# Side-chain changes in a nanobody against a bacterial DUF952 domain-containing protein

Target, a bacterial DUF952 domain-containing protein: MILHITTHKEWEKAQAEGAYMAPSLKKEGFIHCSTSEQAIDTANHIFKGQHGLAILCIDETRLTSKLIYEKPISVGQHKPSNDKLFPHIYGAINLAAVIKVVDFPANEEGFFVLPQEIIL

Starting nanobody (VHH): QVQLQESGGGLVQAGGSLRLSCKASGITSPFGVMTWYRQAPGKERELVALINILGYTHTVDSVKGRFTISRDNVQNTVYLEMNNLKPEDTAVYYCNALSAERVKYYWGQGTQVTVSS

Backbone model:
């Protein structure tokens, strides 16, 4: 299972359009994803202070687009705390691959922690 | 109408080289990613290489070091330079791209590459 951090508005748009598209598809050609171990570092470096966030939980075996685990492409990107590979989806996310959508609010201090729905 | 057109396929002896082209027409902006696939007789279509709009490339291990993907965003053309060709590279090669604005994948008609021993 891989995770994609987005907004509830973008997820609602995807449901209306029949697939999830991110602006990164036009700008970079892929959608940025994380493992559960990577997601919180990404959230606190890139999404800190943002509201209305949701996590898409994606079943890799249901994806119709190519998934490649690779090092971050370093153009304006969050630098990871280690040399681990990040999941990149080279295309739209088909709705059937999204098995769970989890609300992702920051805590009172403005930091993110992994939601209990994902830990289990 | 958005169209992808492959060219540059043909018959070549093992160890030879070919350069494939895929020209996109009917687009208003370059695609974020363009991809080469191939399909050998009796096999499923497989990814060969991709290139994003920023010039990042990924090439599958079976052709790494022999095939090079590149793109010209002004001409809306993607290239596949194929060197040291082997009989197992024999396939129809397809160009593919995704339009995020139209929520649609586009495929070319394919170009045949035949590598004789």
């Amino acid at each position: 299972m891989i995770l994609h951090i987005t907004t509830h508005k973008e997820w609602e748009k995807a449901q209306a359009e029949g697939a999830y598209m991110a602006p990164s598809l036009k700008k970079e050609g892929f959608i940025h994803c994380s493992t559960s171990e990577q997601a919180i570092d990404t959230a606190n470096h890139i999404f800190k202070g943002q509201h209305g966030l949701a996590i898409l939980c994606i079943d890799e075996t249901r994806l119709t687009s190519k998934l490649i685990y690779e090092k971050p492409i370093s153009v304006g990107q969050h630098k990871p705390s280690n040399d681990k590979l990040f999941p990149h989806i080279y295309g739209a996310i088909n709705l059937a691959a999204v098995i769970k959508v989890v609300d992702f609010p920051a805590n009172e201090e403005g930091f993110f922690v992994l939601p209990q729905e994902i830990i289990l | 109408q958005v169209q992808l057109q492959e060219s540059g396929g043909g018959l070549v002896q093992a160890g030879g080289s070919l350069r494939l082209s895929c020209k996109a027409s009917g687009i208003t902006s370059p695609f974020g990613v363009m991809t080469w696939y191939r399909q050998a007789p009796g096999k499923e279509r497989e990814l060969v290489a991709l290139i994003n709009i920023l010039g990042y490339t990924h090439t599958v291990d079976s052709v790494k070091g022999r095939f090079t993907i590149s793109r010209d965003n002004v001409q809306n053309t993607v290239y596949l330079e194929m060197n040291n060709l082997k009989p197992e590279d024999t396939a129809v090669y397809y160009c593919n791209a995704l339009s995020a604005e139209r929520v649609k994948y586009y495929w070319g008609q394919g170009t045949q590459v035949t590598v004789s021993s």

The site combines helical target residues (Leu25 to Glu28), strand residues (Ile68, Glu70) and loop residues, including Met21, Ser65, Lys66 and Tyr90 to Ala92. Numbering is sequential along each chain and follows no antibody scheme. All structures and outcomes here are computed, and none is measured. Each variant alters one nanobody residue and is compared with the working design, the best one up to that point.

## The CDR2 face

Leu54→Ile changes a CDR2 residue that only grazes the target's Lys27 and Glu28. Predicted affinity falls sharply, and the change is dropped. No reliable complex emerges. Such light contacts do not explain the loss, although branching next to the backbone may disturb the loop.

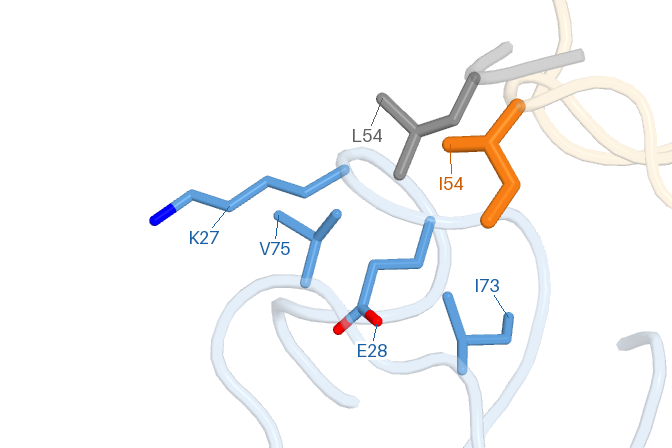
Leu54→Ile near the target's Lys27, Glu28 and Ile73, with the old side chain gray, the new one orange and target residues blue. The close-ups each come from a single predicted structure, whose polar contacts are dashed; a bond that most other predictions lack is treated as absent in the text.

His58→Phe replaces a ring resting on the target's Ile68. The variant ranks about the same, so histidine stays. Phenylalanine makes the same contact, which suggests that a flat ring suffices without histidine's polar nitrogens.

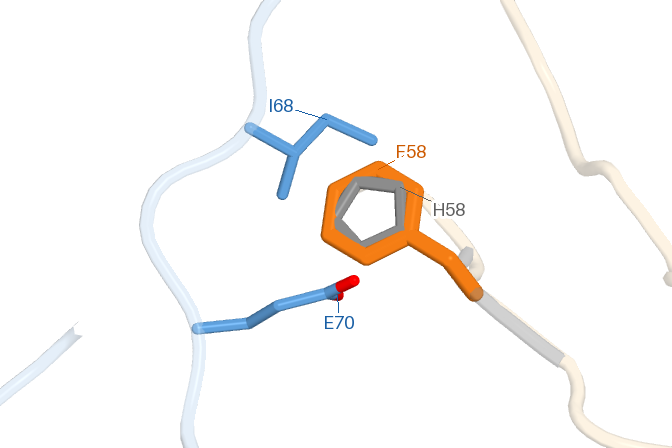
His58→Phe beside the target's Ile68 and Glu70.

Leu50→Ile reshapes a side chain lying against the target's Tyr90. Computed binding goes up, and this variant becomes the working design. Ile50 keeps Tyr90 and also reaches the target's Lys66, while the nanobody's Tyr56 loses its hydrogen bond to the target's Glu70. Isoleucine may fit this surface more closely, and its β-branch generally suits a strand.

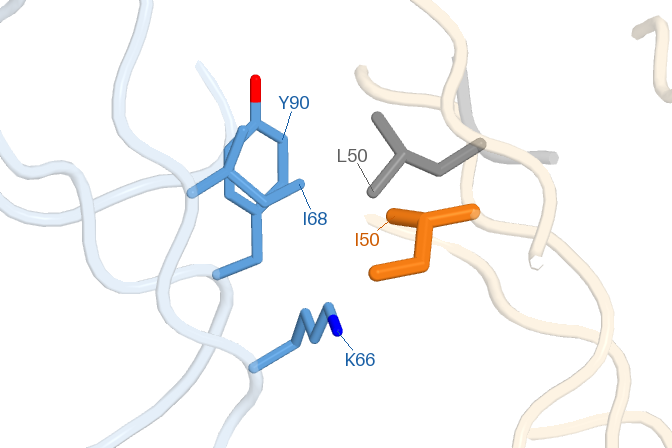
Leu50→Ile with the target's Lys66, Ile68 and Tyr90.

Leu54→Lys puts a positive charge on a residue that now contacts the target's Glu28 and Ile73. The variant is predicted to bind far worse and is discarded. Its placement on the target is uncertain. Lysine could in principle pair with Glu28, but leucine's shape and nonpolar surface seem to matter more.

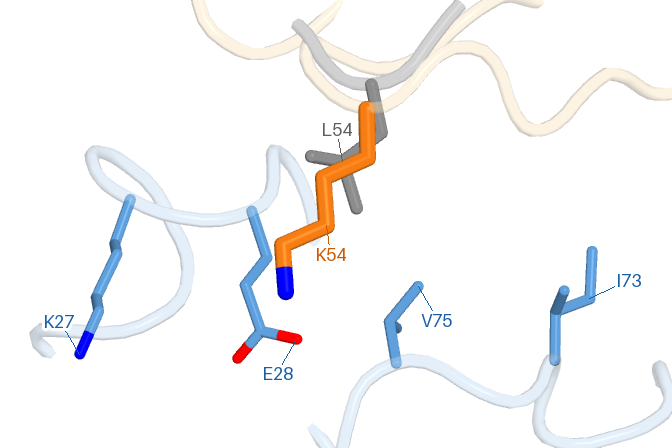
Leu54→Lys near the target's Lys27, Glu28 and Ile73.

Ile50→Phe brings an aromatic ring to the contact with the target's Lys66 and Tyr90. The change is predicted to destabilize the complex greatly, and isoleucine remains. No dependable binding mode is found, perhaps because the ring is too large for a space that accepts leucine and isoleucine.

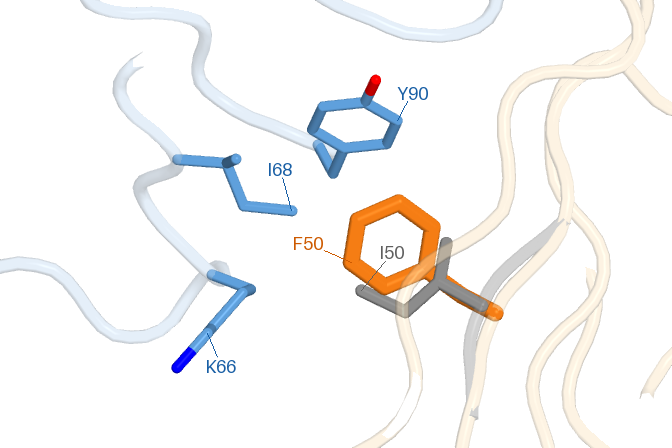
Ile50→Phe, laid onto the earlier design's pose, with the target's Lys66, Ile68 and Tyr90.

Ile50→Tyr offers the target's Lys66 and Tyr90 a ring bearing a hydroxyl. This variant ranks far worse and is set aside. It too lacks a credible pose, consistent with a limit on bulk that a hydrogen-bonding group cannot offset.

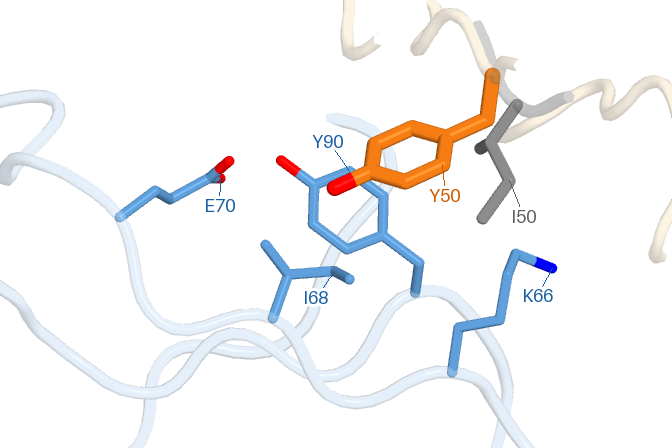
Ile50→Tyr with the target's Lys66, Ile68, Glu70 and Tyr90.

## CDR3 and the CDR2 loop

Tyr105→Phe removes the hydroxyl from a CDR3 residue that hydrogen-bonds to the target's Ser65 and to the backbone of its Ala92. Computed binding drops steeply, so tyrosine is kept. The model cannot place the variant with confidence. Because only the hydroxyl differs, its hydrogen bonding probably anchors this part of the interface.

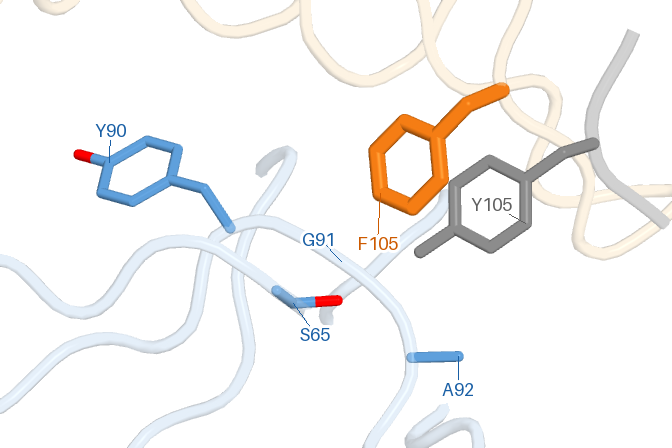
Tyr105→Phe beside the target's Ser65, Tyr90, Gly91 and Ala92.

Ile53→Tyr enlarges a CDR2 side chain that leans on the target's Glu28. Predicted affinity falls a long way, and the change is rejected. There is no trustworthy structure to inspect, but the ring may crowd the target's helix.

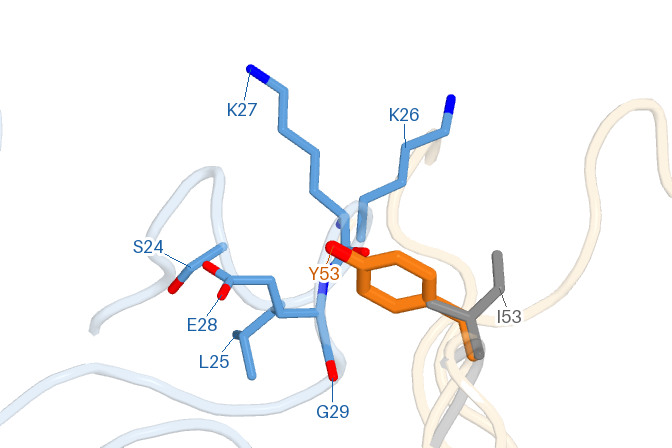
Ile53→Tyr, laid onto the earlier design's pose, beside target residues Ser24 to Gly29.

Ala100→Val adds two methyl groups to a CDR3 residue touching the target's Met21. The ranking is essentially unchanged, and alanine stays. Valine contacts the target's Leu25 as well as Met21, so there appears to be room here but little reward for filling it.

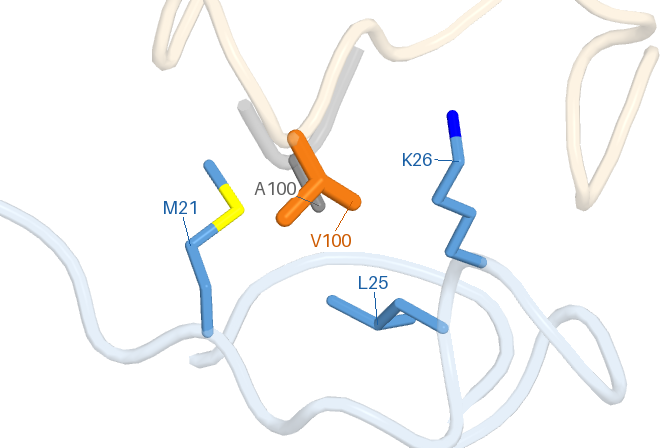
Ala100→Val with the target's Met21, Leu25 and Lys26.

Tyr56→Arg exchanges a CDR2 ring lying against the target's Ile73 for a long, positive side chain. Predicted affinity rises, and the change is carried forward. Arg56 lies along the target's Glu70, forms a salt bridge with it and hydrogen-bonds to the backbone of the target's Lys71. Several nonpolar contacts shift elsewhere, but the likely source of the gain is that arginine engages an acid left without its hydrogen bond from Tyr56.

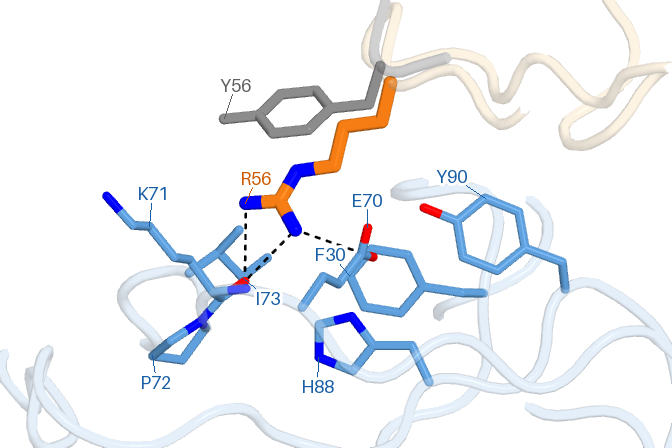
Tyr56→Arg with target residues including Glu70, Lys71 and Ile73.

Ile53→Thr places a smaller, polar side chain at the contact with the target's Glu28. The variant ranks much worse and is not kept. Thr53 merely brushes target residues Leu25 to Gly29, and among other shifts the nanobody's Leu98 loses the target's Ala92. Threonine retains the β-branch, so the loss of nonpolar surface is a plausible cause.

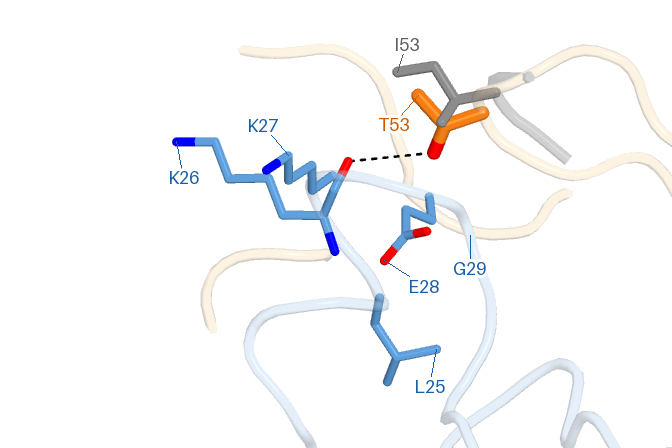
Ile53→Thr beside target residues Leu25 to Gly29.

Ile53→Val shortens the same side chain against the target's Glu28 by one carbon. Computed binding holds about level, leaving isoleucine in place. Valine preserves the Glu28 contact, with some rearrangement in CDR3. Since it resembles threonine in shape, the position seems to need a compact, nonpolar group.

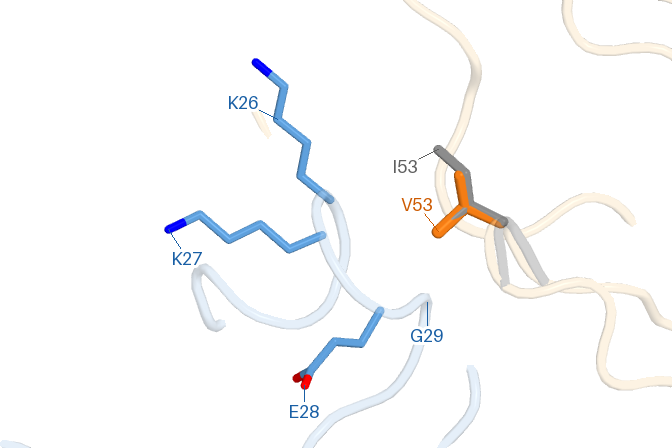
Ile53→Val beside target residues Lys26 to Gly29.

Leu98→Asn introduces an amide where CDR3 meets the target's Met21, Gly91 and Ala92. The variant is predicted to bind far worse, and leucine is retained. No well-defined complex results. An amide on this largely nonpolar patch would probably shed water without finding replacement hydrogen bonds.

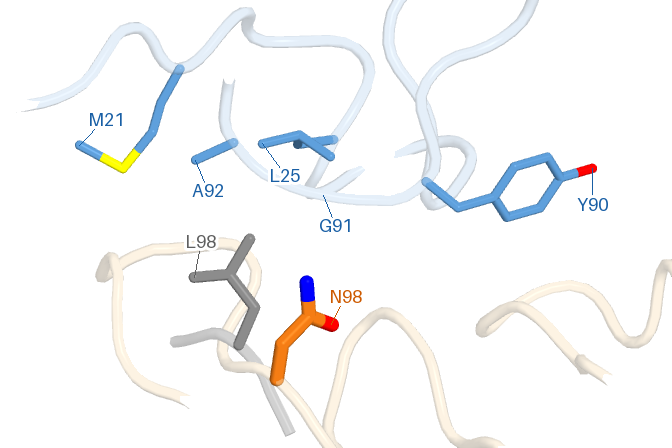
Leu98→Asn with the target's Met21, Leu25, Gly91 and Ala92.

Leu54→Glu adds a negative charge to a CDR2 residue now touching the target's Glu28. Predicted affinity falls heavily, and the working design stands. The pose is again unreliable. Repulsion from Glu28 may contribute, but lysine and isoleucine also fare poorly, which points to a need for leucine's particular shape and character.

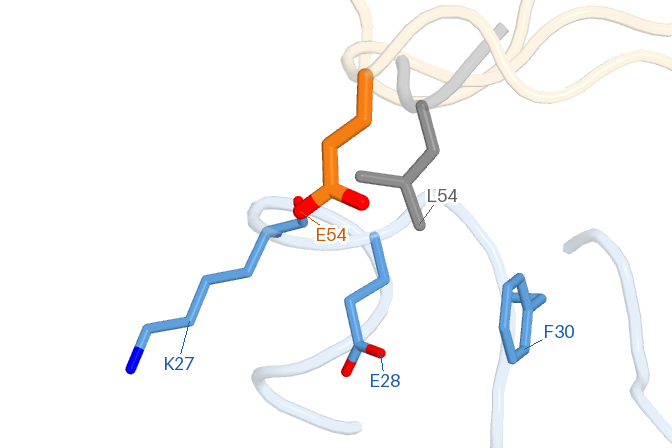
Leu54→Glu near the target's Lys27, Glu28 and Phe30.

Arg56→Glu reverses the charge of the residue that pairs with the target's Glu70 and bonds to its Lys71 backbone. Computed binding goes far down, so arginine stays. The variant has no convincing placement. Glutamate would be expected to repel Glu70 and cannot donate arginine's hydrogen bond.

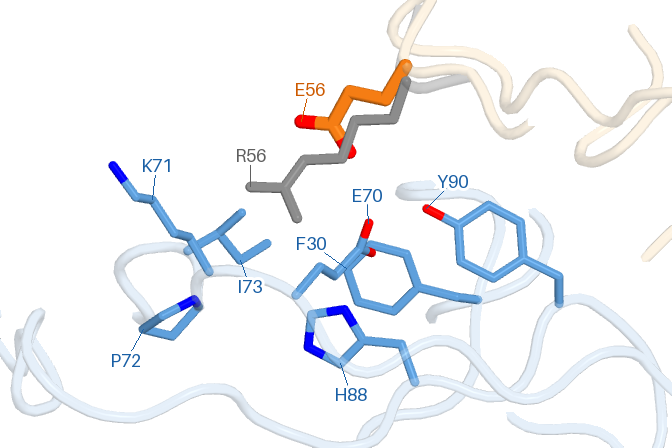
Arg56→Glu, laid onto the earlier design's pose, with target residues including Glu70 and Lys71.

## CDR1 and the CDR2 strand

Gly32→Ser adds a small side chain in CDR1, where glycine only skims the target's Leu25, Lys26 and Gly29. The change is predicted to stabilize the complex and joins the working design. Ser32 itself hardly meets Leu25 and Gly29. The nanobody's Leu98 and Ala100 both gain contact with Leu25, while its Leu98 and Val103 lose the target's Ala92 and Ala19, respectively. The benefit may be indirect, with a less flexible CDR1 helping to seat CDR3.

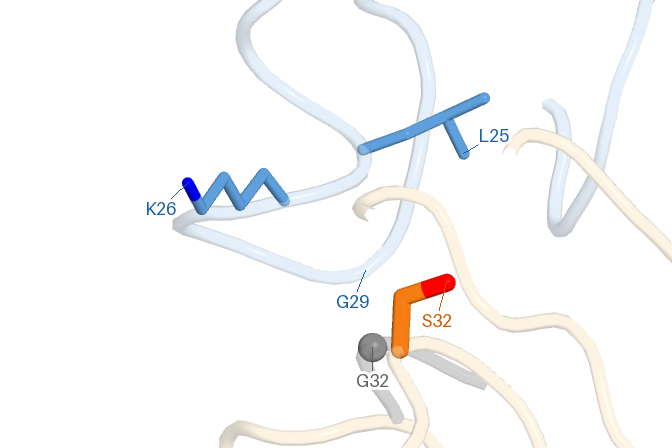
Gly32→Ser near the target's Leu25, Lys26 and Gly29.

His58→Phe returns in this new background, where histidine still rests on the target's Ile68. Predicted affinity stays about the same, and histidine is kept. Phe58 contacts both Ile68 and the target's Lys66, and the nanobody's Ile50 regains Lys66. Extra contact with this flexible lysine apparently adds little.

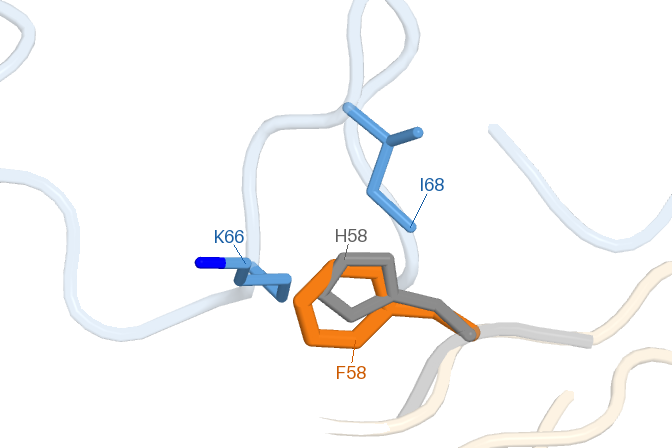
His58→Phe with the target's Lys66 and Ile68.

## The resulting complex

The best design combines Leu50→Ile, Tyr56→Arg and Gly32→Ser. It ranks far better than the starting nanobody, and its interface is predicted with confidence.

Final nanobody: QVQLQESGGGLVQAGGSLRLSCKASGITSPFSVMTWYRQAPGKERELVAIINILGRTHTVDSVKGRFTISRDNVQNTVYLEMNNLKPEDTAVYYCNALSAERVKYYWGQGTQVTVSS

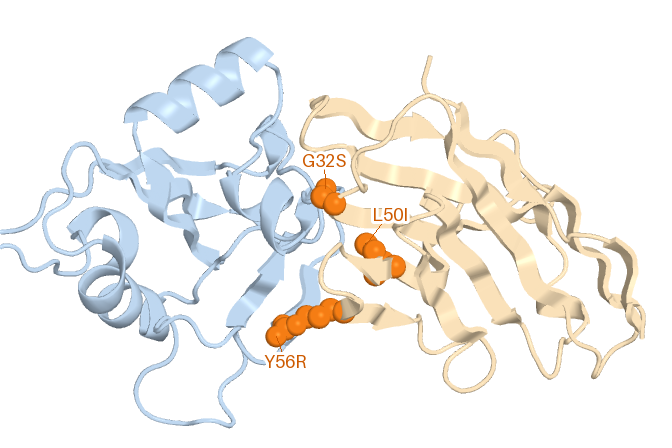
The whole final complex, with the target pale blue, the nanobody pale orange and side chains that differ from the start as orange spheres.

## What the target favors

In CDR2, the predictions favor isoleucine at position 50 against the target's Tyr90, and arginine at 56 to engage the target's Glu70 and Lys71 backbone. Beside the target's Glu28, whose backbone hydrogen-bonds to the nanobody's Asn52, they favor isoleucine or valine at 53 and leucine at 54.

In CDR3, they favor leucine at 98 on the target's Met21, Leu25 and Gly91, and tyrosine at 105, which retains its hydrogen bond to the target's Ala92 backbone. In CDR1, serine is preferred to glycine at 32. Position 58 accepts histidine or phenylalanine, and position 100 alanine or valine.

The predictions argue against aromatic bulk at nanobody positions 50 and 53, polar replacements at 53 and 98, either charge or a β-branch at 54, an acid at 56, and removal of the hydroxyl at 105.